# A nanobody on the N-terminal helices of a Penicillium phosphotransferase-domain protein

The target is an aminoglycoside phosphotransferase domain-containing protein from the mould Penicillium; the stretch used here may be one domain of it. The binder is a nanobody, a single antibody domain that reaches its target mainly through three loops, CDR1, CDR2 and CDR3. Every structure here, and every rise, fall or standstill in affinity, is a computed estimate and not a measurement.

Target sequence: MNTESDHVKKIQTVLETANFAHLCSEATKIRQREDSLDVLTCSVNTEKFTSGTCNLVVALTFSDSTQWVARIMLPQDDDDDVAKLLLSEIVSMDFVRSKTTIPVPRIFGHNVSKNDFGFPYLLMEALPGTVLENR

Starting nanobody: DVQLVESGGGVVQPGGSLRLSCVASGYSVSSLSQGWYRQAPGKEREKVAHILRSGYLIYADSAKGRFTISRDESKNTVYLQMNSLRPEDTAAYYCRAIDVRAMKDYWGQGTLVTVSS

Predicted complex (target, then binder):
């Protein structure tokens, strides 16, 4: 049964069962490798988020004040379909970014299958006007 | 210091029941999300059940209809009632507590459940 109450419960499920410390650790590893940084920490404020029909977006804030966003898929009945949709989205965003001047977020990492965070996710650029800080 | 101590594991015949207990110290069980996980030999750890801070219950498909998670605030304990046990339920069972504001996960050391004829 899909109701607005069920949507809120899916959001609460992600926020209260996902391993955000692991998410931050993975994001930090990517940044350290790409930017050659020795000391970097990452945090998430799980009280500040936005949601769409099928996903949840939170900001990752690094100790150097850089922000990324994580786009996290809400619990679904068919995880295989979610993985295919996310992969298709990644390819589409990369294509638009490489072929046009349209400002789309760079994708820094992803995990579209079973993982230690607990849900499929993308790590991506926080573009101006797309960040959650006003909440 | 947060500590989680599991108990209640043992050997049981198929169709039997066990109740696992996870005694928490260092926090109130109503203030954090808690869950039960299991790991069978040679397999990855998997979620069995969670109880959110609101009291909302989440079960894996393999647990629905057979297992019940609950908590007793007066004893600061989280329970997993396991009924209709099957050999496939044989695993080490771990209690987990999640402090989302502190971004900390806490794990117990586990209790072994063996279901065999």
């Amino acid at each position: 049964m899909n109701t607005e109450s069920d949507h809120v419960k899916k959001i609460q499920t992600v926020l209260e069962t996902a391993n955000f410390a692991h998410l931050c650790s993975e994001a930090t590893k990517i940044r350290q490798r790409e930017d050659s940084l020795d000391v970097l920490t990452c945090s998430v404020n799980t009280e500040k988020f936005t949601s769409g029909t099928c996903n949840l977006v939170v900001a990752l804030t690094f100790s150097d004040s850089t922000q990324w966003v994580a786009r996290i898929m809400l619990p679904q009945d068919d995880d295989d379909d979610v993985a295919k949709l996310l992969l298709s989205e990644i390819v589409s965003m990369d294509f638009v970014r490489s072929k046009t001047t349209i400002p789309v977020p760079r994708i820094f990492g992803h995990n579209v299958s079973k993982n230690d965070f607990g849900f499929p996710y993308l790590l991506m650029e926080a573009l101006p006007g797309t960040v959650l800080e006003n909440r | 210091d947060v500590q989680l101590v599991e108990s209640g594991g043992g050997v049981v015949q198929p169709g039997g029941s066990l109740r696992l207990s996870c005694v928490a110290s260092g926090y109130s069980v109503s203030s954090l999300s808690q869950g039960w996980y299991r790991q069978a030999p040679g397999k990855e750890r998997e979620k069995v059940a969670h109880i959110l801070r609101s009291g909302y219950l989440i079960y894996a498909d393999s647990a629905k209809g057979r297992f019940t998670i609950s908590r007793d605030e007066s004893k600061n304990t989280v329970y997993l009632q396991m009924n209709s046990l099957r050999p496939e339920d044989t695993a080490a069972y771990y209690c987990r507590a999640i402090d989302v504001r502190a971004m900390k996960d806490y794990w117990g050391q586990g209790t072994l459940v063996t279901v065999s004829s």

Both chains are numbered sequentially from their first residue, so the nanobody numbers do not follow an antibody scheme.

## The site and the starting contacts

The site is built on two helical stretches of the target, Lys9 to Thr17 and Phe20 to Cys24, joined by a short loop at Ala18 and Asn19. Loops around Ser43 to Glu47 and Lys114 to Phe119 flank them. The surface is mixed: Lys9 is positive, Glu16 and Glu47 are negative, and threonines and small residues lie between.

In the starting model, binder Arg53 pairs its charge with target Glu16 and also bonds to it through its own backbone. Binder Leu52 and Ile58 pack on the first helix, Arg96 hydrogen-bonds to the backbone of Thr17, and Met103 packs near Cys24. This design is the first baseline.

## CDR1 and the Lys9 edge

The first variant combines two swaps, Ser33 to Ala in CDR1 and Tyr56 to Asn in CDR2. In the baseline, the Ser33 side chain hydrogen-bonds to the backbone of target Glu16, and Tyr56 packs on target Lys9. Predicted affinity falls sharply, and the baseline stays. The model cannot place this variant reliably, so its new contacts are unknown. The old contacts alone do not explain so large a drop, and the pair does not show which swap matters.

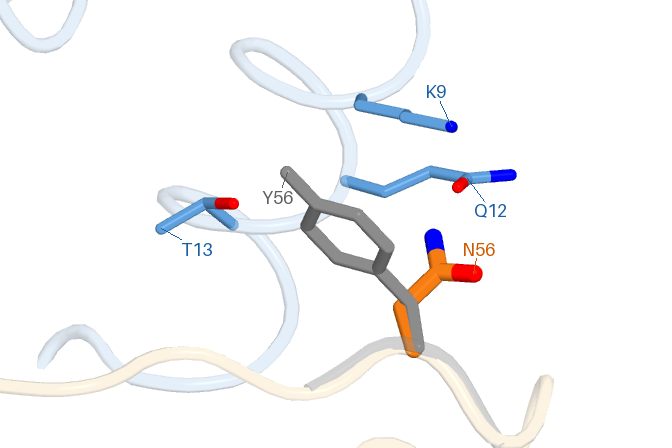
Tyr56 to Asn laid onto the earlier design's pose, with the old side chain in gray, the new one in orange, and target Lys9, Gln12 and Thr13 in blue. The close-ups each come from a single predicted structure, whose polar contacts are dashed; a bond that most other predictions lack is treated as absent in the text.

The next variant carries Ser33 to Val, Gln34 to Met and Tyr56 to Gly. Ser33 and Tyr56 have the contacts just described; Gln34 has no steady contact with the target. Again predicted affinity drops a long way, and the baseline is kept. No dependable pose comes back. Glycine has no side chain to rest on Lys9, which may contribute, but three swaps share the result.

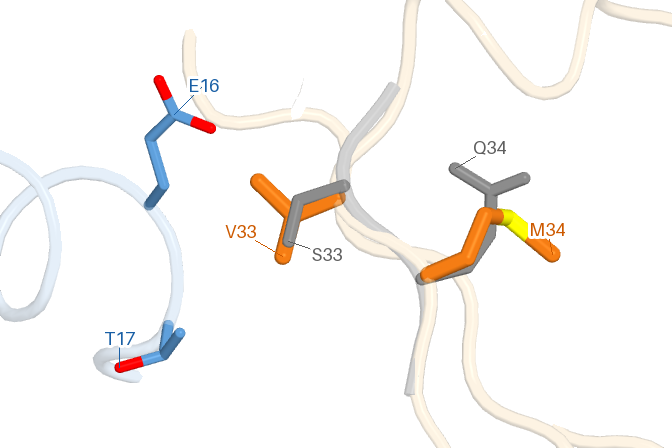
Ser33 to Val and Gln34 to Met laid onto the earlier design's pose, near target Glu16 and Thr17.

Now Ser33 to Ala is paired with Ile98 to Val in CDR3. Ser33 still bonds to the backbone of Glu16, while Ile98 packs on target Thr17. Predicted affinity rises, and this variant becomes the baseline. Ala33 packs on Glu16 in place of the hydrogen bond, and Val98 stays on Thr17. Leu52 gains contact with Thr13, while Met103 loses Ser43. Two smaller side chains may let the loops settle more comfortably, though the pair cannot say which one helps.

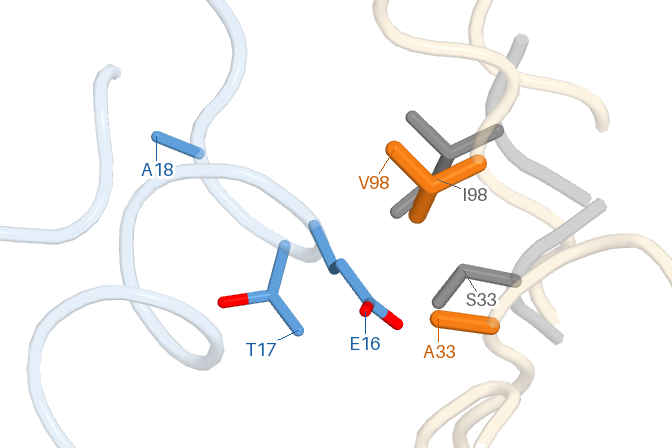
Ser33 to Ala and Ile98 to Val beside target Glu16, Thr17 and Ala18.

## CDR2 across the first helix

Tyr56 to Ala is tried with Asp105 to Pro, near the end of CDR3. Tyr56 packs on Lys9; Asp105 packs on target Asn19 and hydrogen-bonds to it. The outcome is a large fall in predicted affinity, so the baseline stands. The interface is not modelled with any certainty. Proline's ring stiffens the backbone, which may disturb CDR3, but the alanine swap could also be responsible.

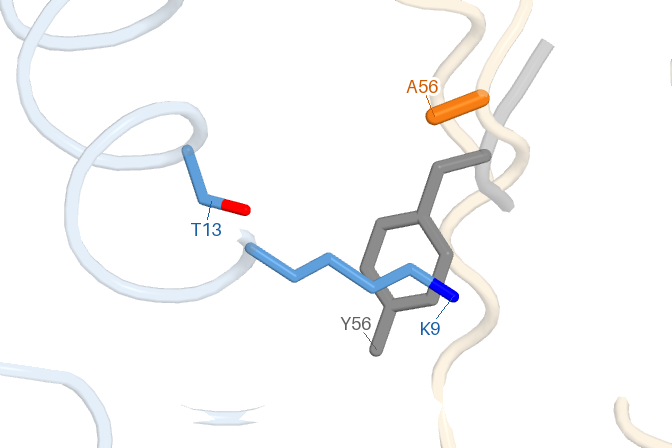
Tyr56 to Ala beside target Lys9 and Thr13.

Two milder-looking swaps follow: Leu52 to Met and Tyr56 to Phe. Leu52 packs on target Gln12, Thr13 and Glu16, and Tyr56 on Lys9. Predicted affinity is far lower, and neither swap is kept. With no trustworthy pose, the contacts leave the result unexplained. Both replacements remain hydrophobic, so the fall may reflect shape more than polarity.

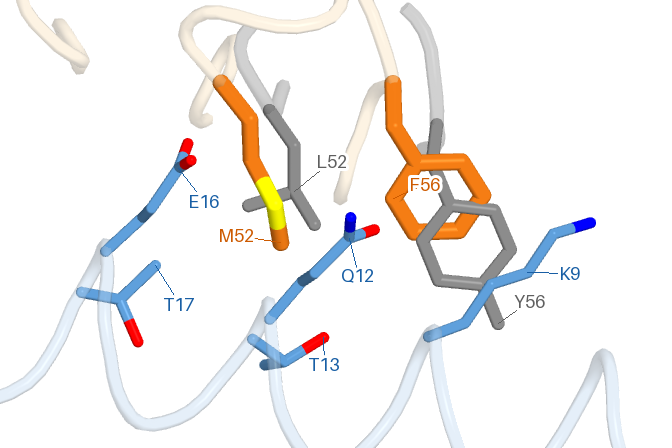
Leu52 to Met and Tyr56 to Phe beside target Lys9, Gln12, Thr13, Glu16 and Thr17.

The next variant makes three swaps: Arg53 to Val, Tyr56 to Arg and Arg101 to Gly. Arg53 holds Glu16 by a salt bridge, by packing and by a backbone hydrogen bond. Tyr56 lies on Lys9, and Arg101 in CDR3 forms a salt bridge with target Glu47. Predicted affinity falls heavily, leaving the baseline in place. The new arrangement cannot be read. Charge offers a likely reason: the swaps remove two positive partners of glutamates and bring a positive side chain towards Lys9. Their separate shares are unknown.

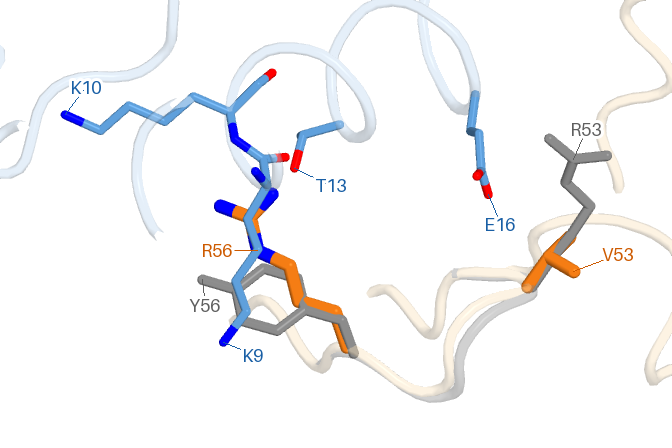
Tyr56 to Arg and Arg53 to Val laid onto the earlier design's pose, near target Lys9, Lys10, Thr13 and Glu16.

## CDR3 along the helices and the Glu47 loop

Val100 to Ser is tested by itself. Val100 packs on target Glu16, Phe20 and Thr46. Here predicted affinity rises, and Ser100 joins the baseline. Its side chain hydrogen-bonds to the backbone of target Leu15, and Met103 touches Ser43 again. Serine's hydroxyl can form a bond that valine's side chain cannot, which probably outweighs the packing given up.

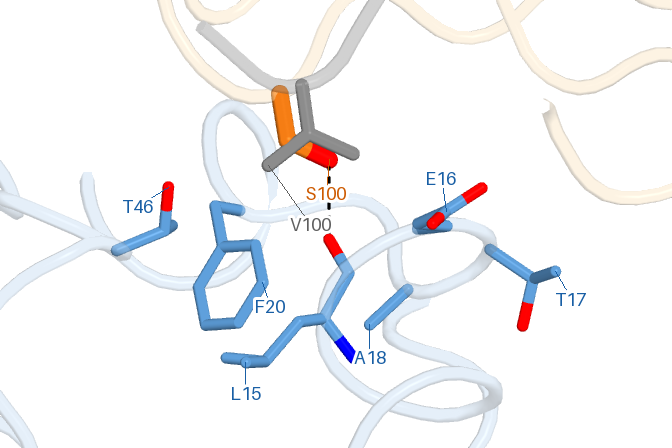
Val100 to Ser beside target Leu15, Glu16, Thr17, Ala18, Phe20 and Thr46.

Arg101 to Ile is also a single swap. Arg101 packs on Glu47 and forms a salt bridge with it. The prediction is a steep loss of affinity, and Arg101 is retained. Ile101 makes only faint contact with Thr46 and Glu47. Elsewhere, framework residue Lys47 loses its hydrogen bond to the backbone of target Gly118, Leu52 loses Thr13, and Val98 loses Thr17. An uncharged isoleucine cannot pair with Glu47, which likely accounts for part of the fall.

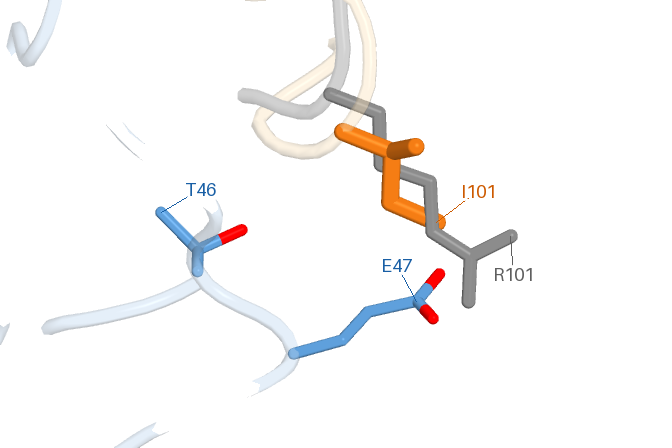
Arg101 to Ile beside target Thr46 and Glu47.

Three swaps come together next: Ser28 to Thr in CDR1, Tyr56 to Asn, and Asp105 to Val. Ser28 has no steady target contact, Tyr56 packs on Lys9, and Asp105 both packs on and hydrogen-bonds to Asn19. Predicted affinity goes up, and all three enter the baseline. Thr28 still has no steady contact, Asn56 still packs on Lys9, and Val105 packs on Asn19 without the hydrogen bond. Lys47 now packs on Gly118. The contacts change too little to explain the gain or assign it to one swap, but the Asp105 bond appears dispensable in this combination.

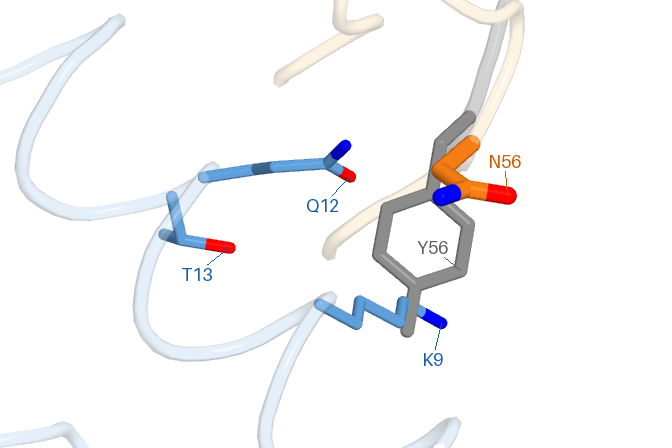
Tyr56 to Asn beside target Lys9, Gln12 and Thr13.

The following variant has Val98 to Ile, Ser100 to Val and Arg101 to Leu. Val98 packs on Glu16 and Thr17, Ser100 bonds to the backbone of Leu15, and Arg101 holds Glu47 by its charge. Predicted affinity plunges, and the baseline is unchanged. The model settles on no clear interface. Leucine, like isoleucine, cannot make the salt bridge to Glu47, a plausible cause among three.

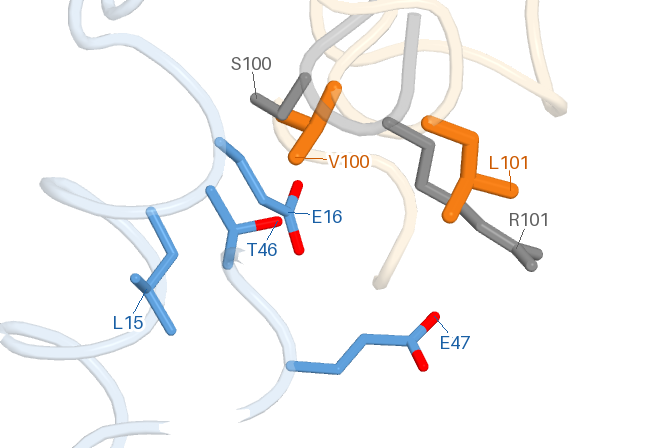
Ser100 to Val and Arg101 to Leu laid onto the earlier design's pose, near target Leu15, Glu16, Thr46 and Glu47.

Ser100 to Val then returns with Val105 to Asp, restoring the starting residue at both positions. The baseline has the Ser100 bond to Leu15's backbone and Val105 packed on Asn19. The result is a severe drop in predicted affinity, and both swaps are dropped. Their contacts cannot be modelled with confidence. Losing the serine bond may hurt, but an earlier baseline carried this same valine and aspartate, so that loss alone does not explain the size of the fall.

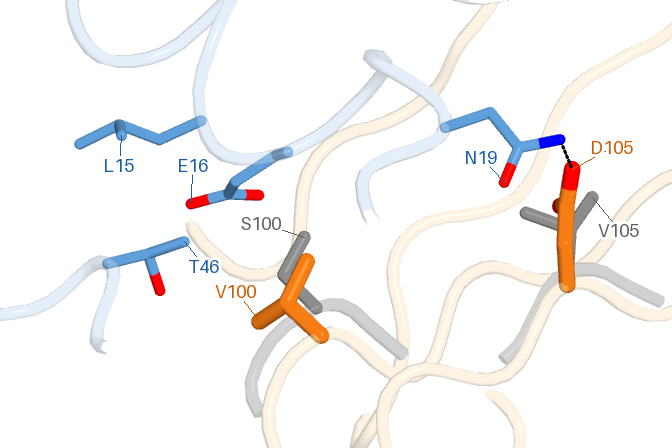
Ser100 to Val and Val105 to Asp beside target Leu15, Glu16, Asn19 and Thr46.

## CDR2 and its neighbors over Thr17

Leu52 to Lys is combined with Leu57 to Thr. Leu52 packs on Gln12, Thr13 and Glu16; Leu57 hydrogen-bonds to Lys9 through its own backbone. Predicted affinity falls far below the baseline, which is kept. No firm pose emerges. A charged lysine is a poor substitute for leucine's hydrophobic packing, a likely factor, although the threonine swap may contribute.

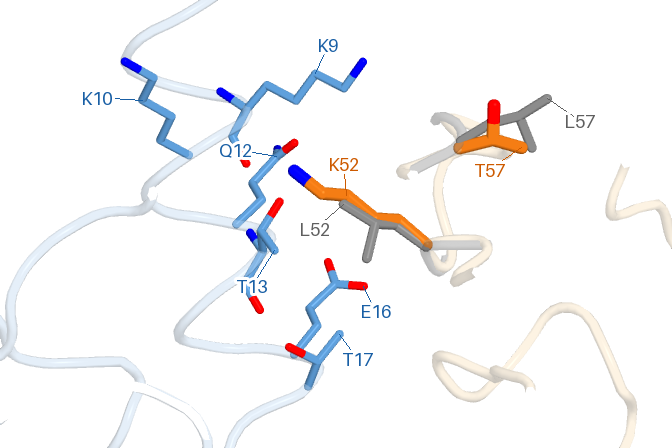
Leu52 to Lys and Leu57 to Thr laid onto the earlier design's pose, near target Lys9, Lys10, Gln12, Thr13, Glu16 and Thr17.

His50 to Leu changes one residue, which packs on Thr17. Predicted affinity holds about level, and with no gain to carry forward, His50 stays. Leu50 only grazes Thr13 and Thr17, and Lys47 no longer packs on Gly118. The histidine's contact is probably a minor part of the interface.

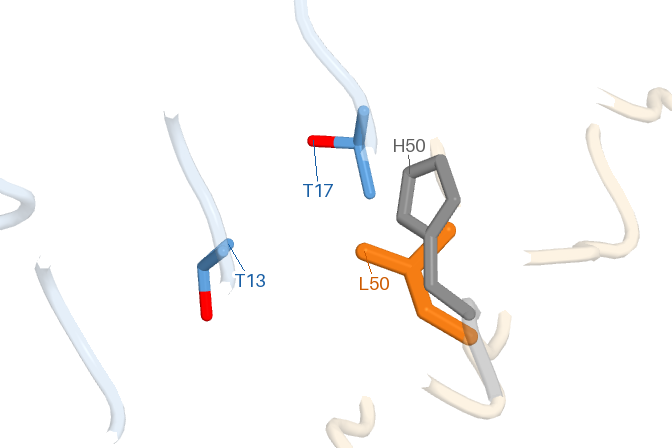
His50 to Leu beside target Thr13 and Thr17.

Ala33 to Leu is tried with Arg96 to His. Ala33 packs on Glu16, and the Arg96 side chain hydrogen-bonds to the backbone of Thr17. Predicted affinity collapses, and neither swap is adopted. The modelled placement is too uncertain to interpret. Leucine is bulkier than alanine and histidine shorter than arginine, so crowding or lost reach may be to blame; the pair does not separate them.

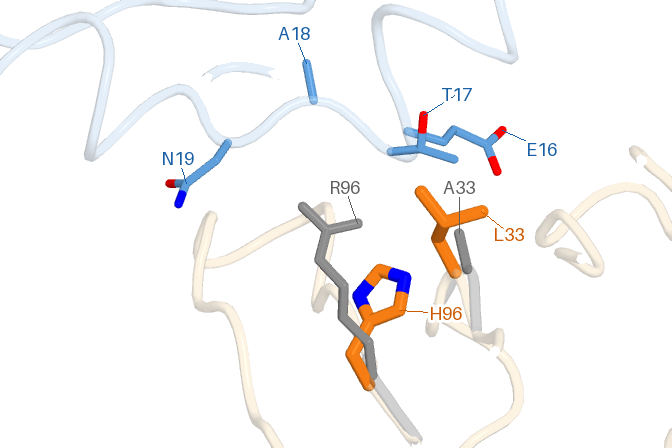
Ala33 to Leu and Arg96 to His laid onto the earlier design's pose, near target Glu16, Thr17, Ala18 and Asn19.

## The hydrophobic and charged core of CDR2

Leu52 to Val isolates a position already seen in pairs. Leu52 reaches Gln12, Thr13 and Glu16. Predicted affinity falls, plainly but less drastically than in many variants, and Leu52 stays. Val52 packs on Glu16 alone. Its shorter side chain probably cannot cover the other two residues.

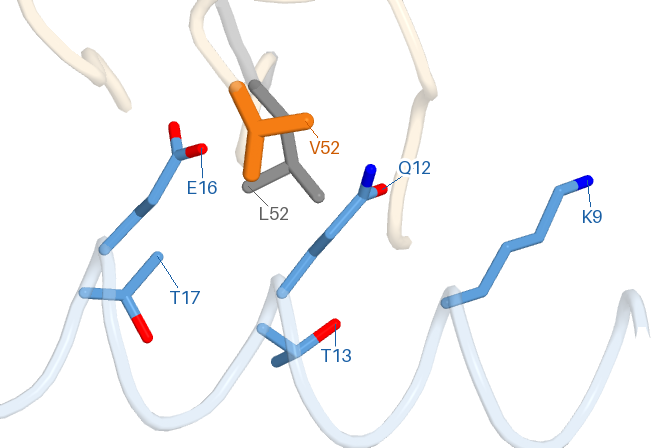
Leu52 to Val beside target Lys9, Gln12, Thr13, Glu16 and Thr17.

Arg53 to Phe comes with Ile58 to Tyr. Arg53 has its salt bridge, packing and backbone hydrogen bond with Glu16; Ile58 packs on Lys9 and Thr13. There is a large decline in predicted affinity, and the baseline remains. The contacts cannot be resolved. Phenylalanine has no charge to offer Glu16, a probable cost, but tyrosine's added bulk at position 58 may also matter.

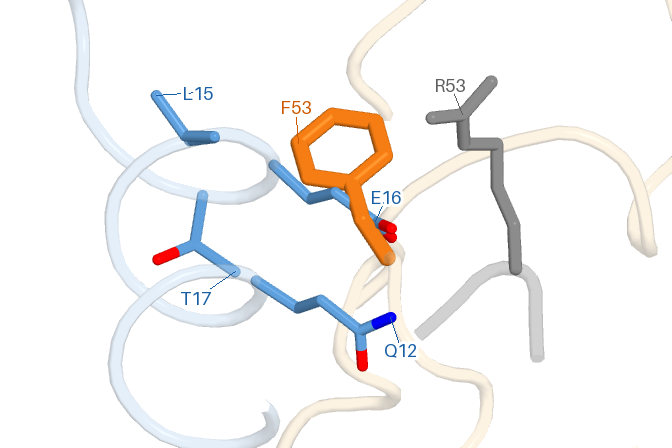
Arg53 to Phe laid onto the earlier design's pose, near target Gln12, Leu15, Glu16 and Thr17.

Leu52 to Tyr puts an aromatic ring where leucine packs on Gln12, Thr13 and Glu16. Predicted affinity falls by a large margin, and leucine is kept. The model gives no reliable view of the ring's surroundings. Tyrosine is larger, and the space may not accommodate it.

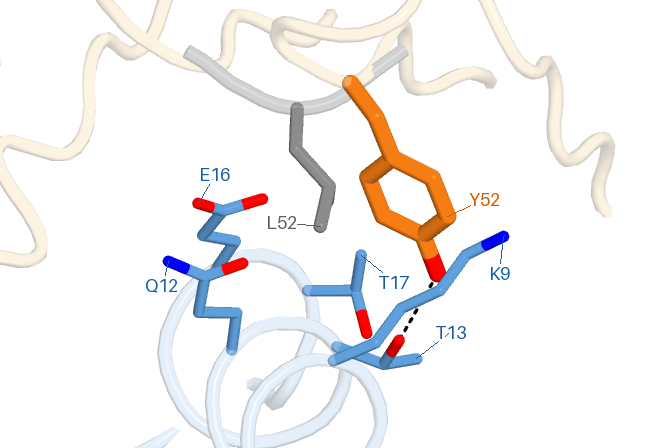
Leu52 to Tyr beside target Lys9, Gln12, Thr13, Glu16 and Thr17.

Ile58 to Lys replaces a hydrophobic side chain that packs on Lys9 and Thr13. Predicted affinity sinks far below the baseline, so Ile58 remains. The new contacts are not defined. A second positive charge beside Lys9 is likely to repel it, and the hydrophobic packing is probably lost as well.

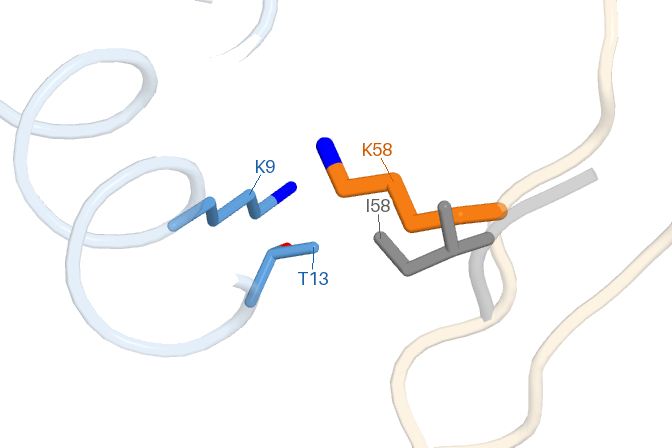
Ile58 to Lys beside target Lys9 and Thr13.

## The best design

The best design is the baseline set by the variant with Thr28, Asn56 and Val105. It differs from the start by six swaps: Ser28 to Thr, Ser33 to Ala, Tyr56 to Asn, Ile98 to Val, Val100 to Ser and Asp105 to Val. Its predicted affinity is far above the starting design's, with moderate confidence in the modelled interface.

Final nanobody: DVQLVESGGGVVQPGGSLRLSCVASGYTVSSLAQGWYRQAPGKEREKVAHILRSGNLIYADSAKGRFTISRDESKNTVYLQMNSLRPEDTAAYYCRAVDSRAMKVYWGQGTLVTVSS

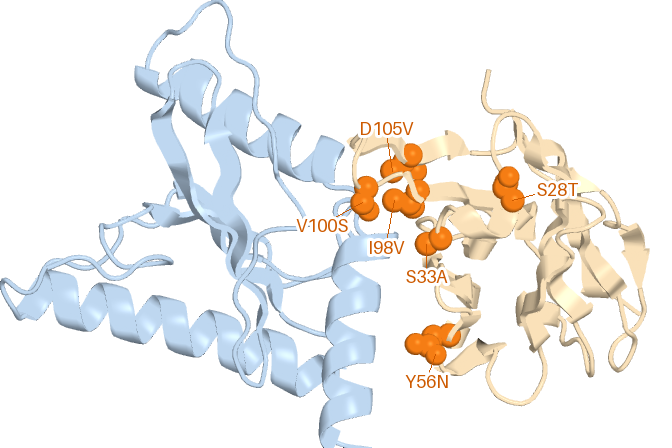
The whole final complex, with the target in pale blue, the binder in pale orange, and the side chains that differ from the start as orange spheres.

## What this target wants from a binder

The predictions favor a hydrophobic center flanked by positive charges. Leu52 is the clearest requirement: valine and tyrosine each lower predicted affinity alone, and methionine and lysine do so in pairs. It seems to need leucine's particular size and shape. Ile58 should stay hydrophobic and uncharged beside target Lys9; lysine fails there alone, while the tyrosine result is shared with another swap.

The target's glutamates call for positive partners. Arg101 facing Glu47 is well supported, since isoleucine alone costs a great deal. Arg53 facing Glu16 looks equally sensible, but its replacements were tested only alongside other swaps. Arg96, bonded to the backbone of Thr17, is also best kept, with the same caution.

In CDR3, a small polar serine at position 100 is favored over valine, as the single swap shows. Small residues at 33 and 98 suit the best design, although Ala33 also appears in a variant that falls sharply. Asn56 has an equally mixed history, and Val105 gains only in company, so neither supports a firm rule. Position 50 looks tolerant, with histidine and leucine predicted about equal.

What to avoid, then, is added positive charge near Lys9, loss of the arginines facing Glu16 and Glu47, and any change in size at Leu52.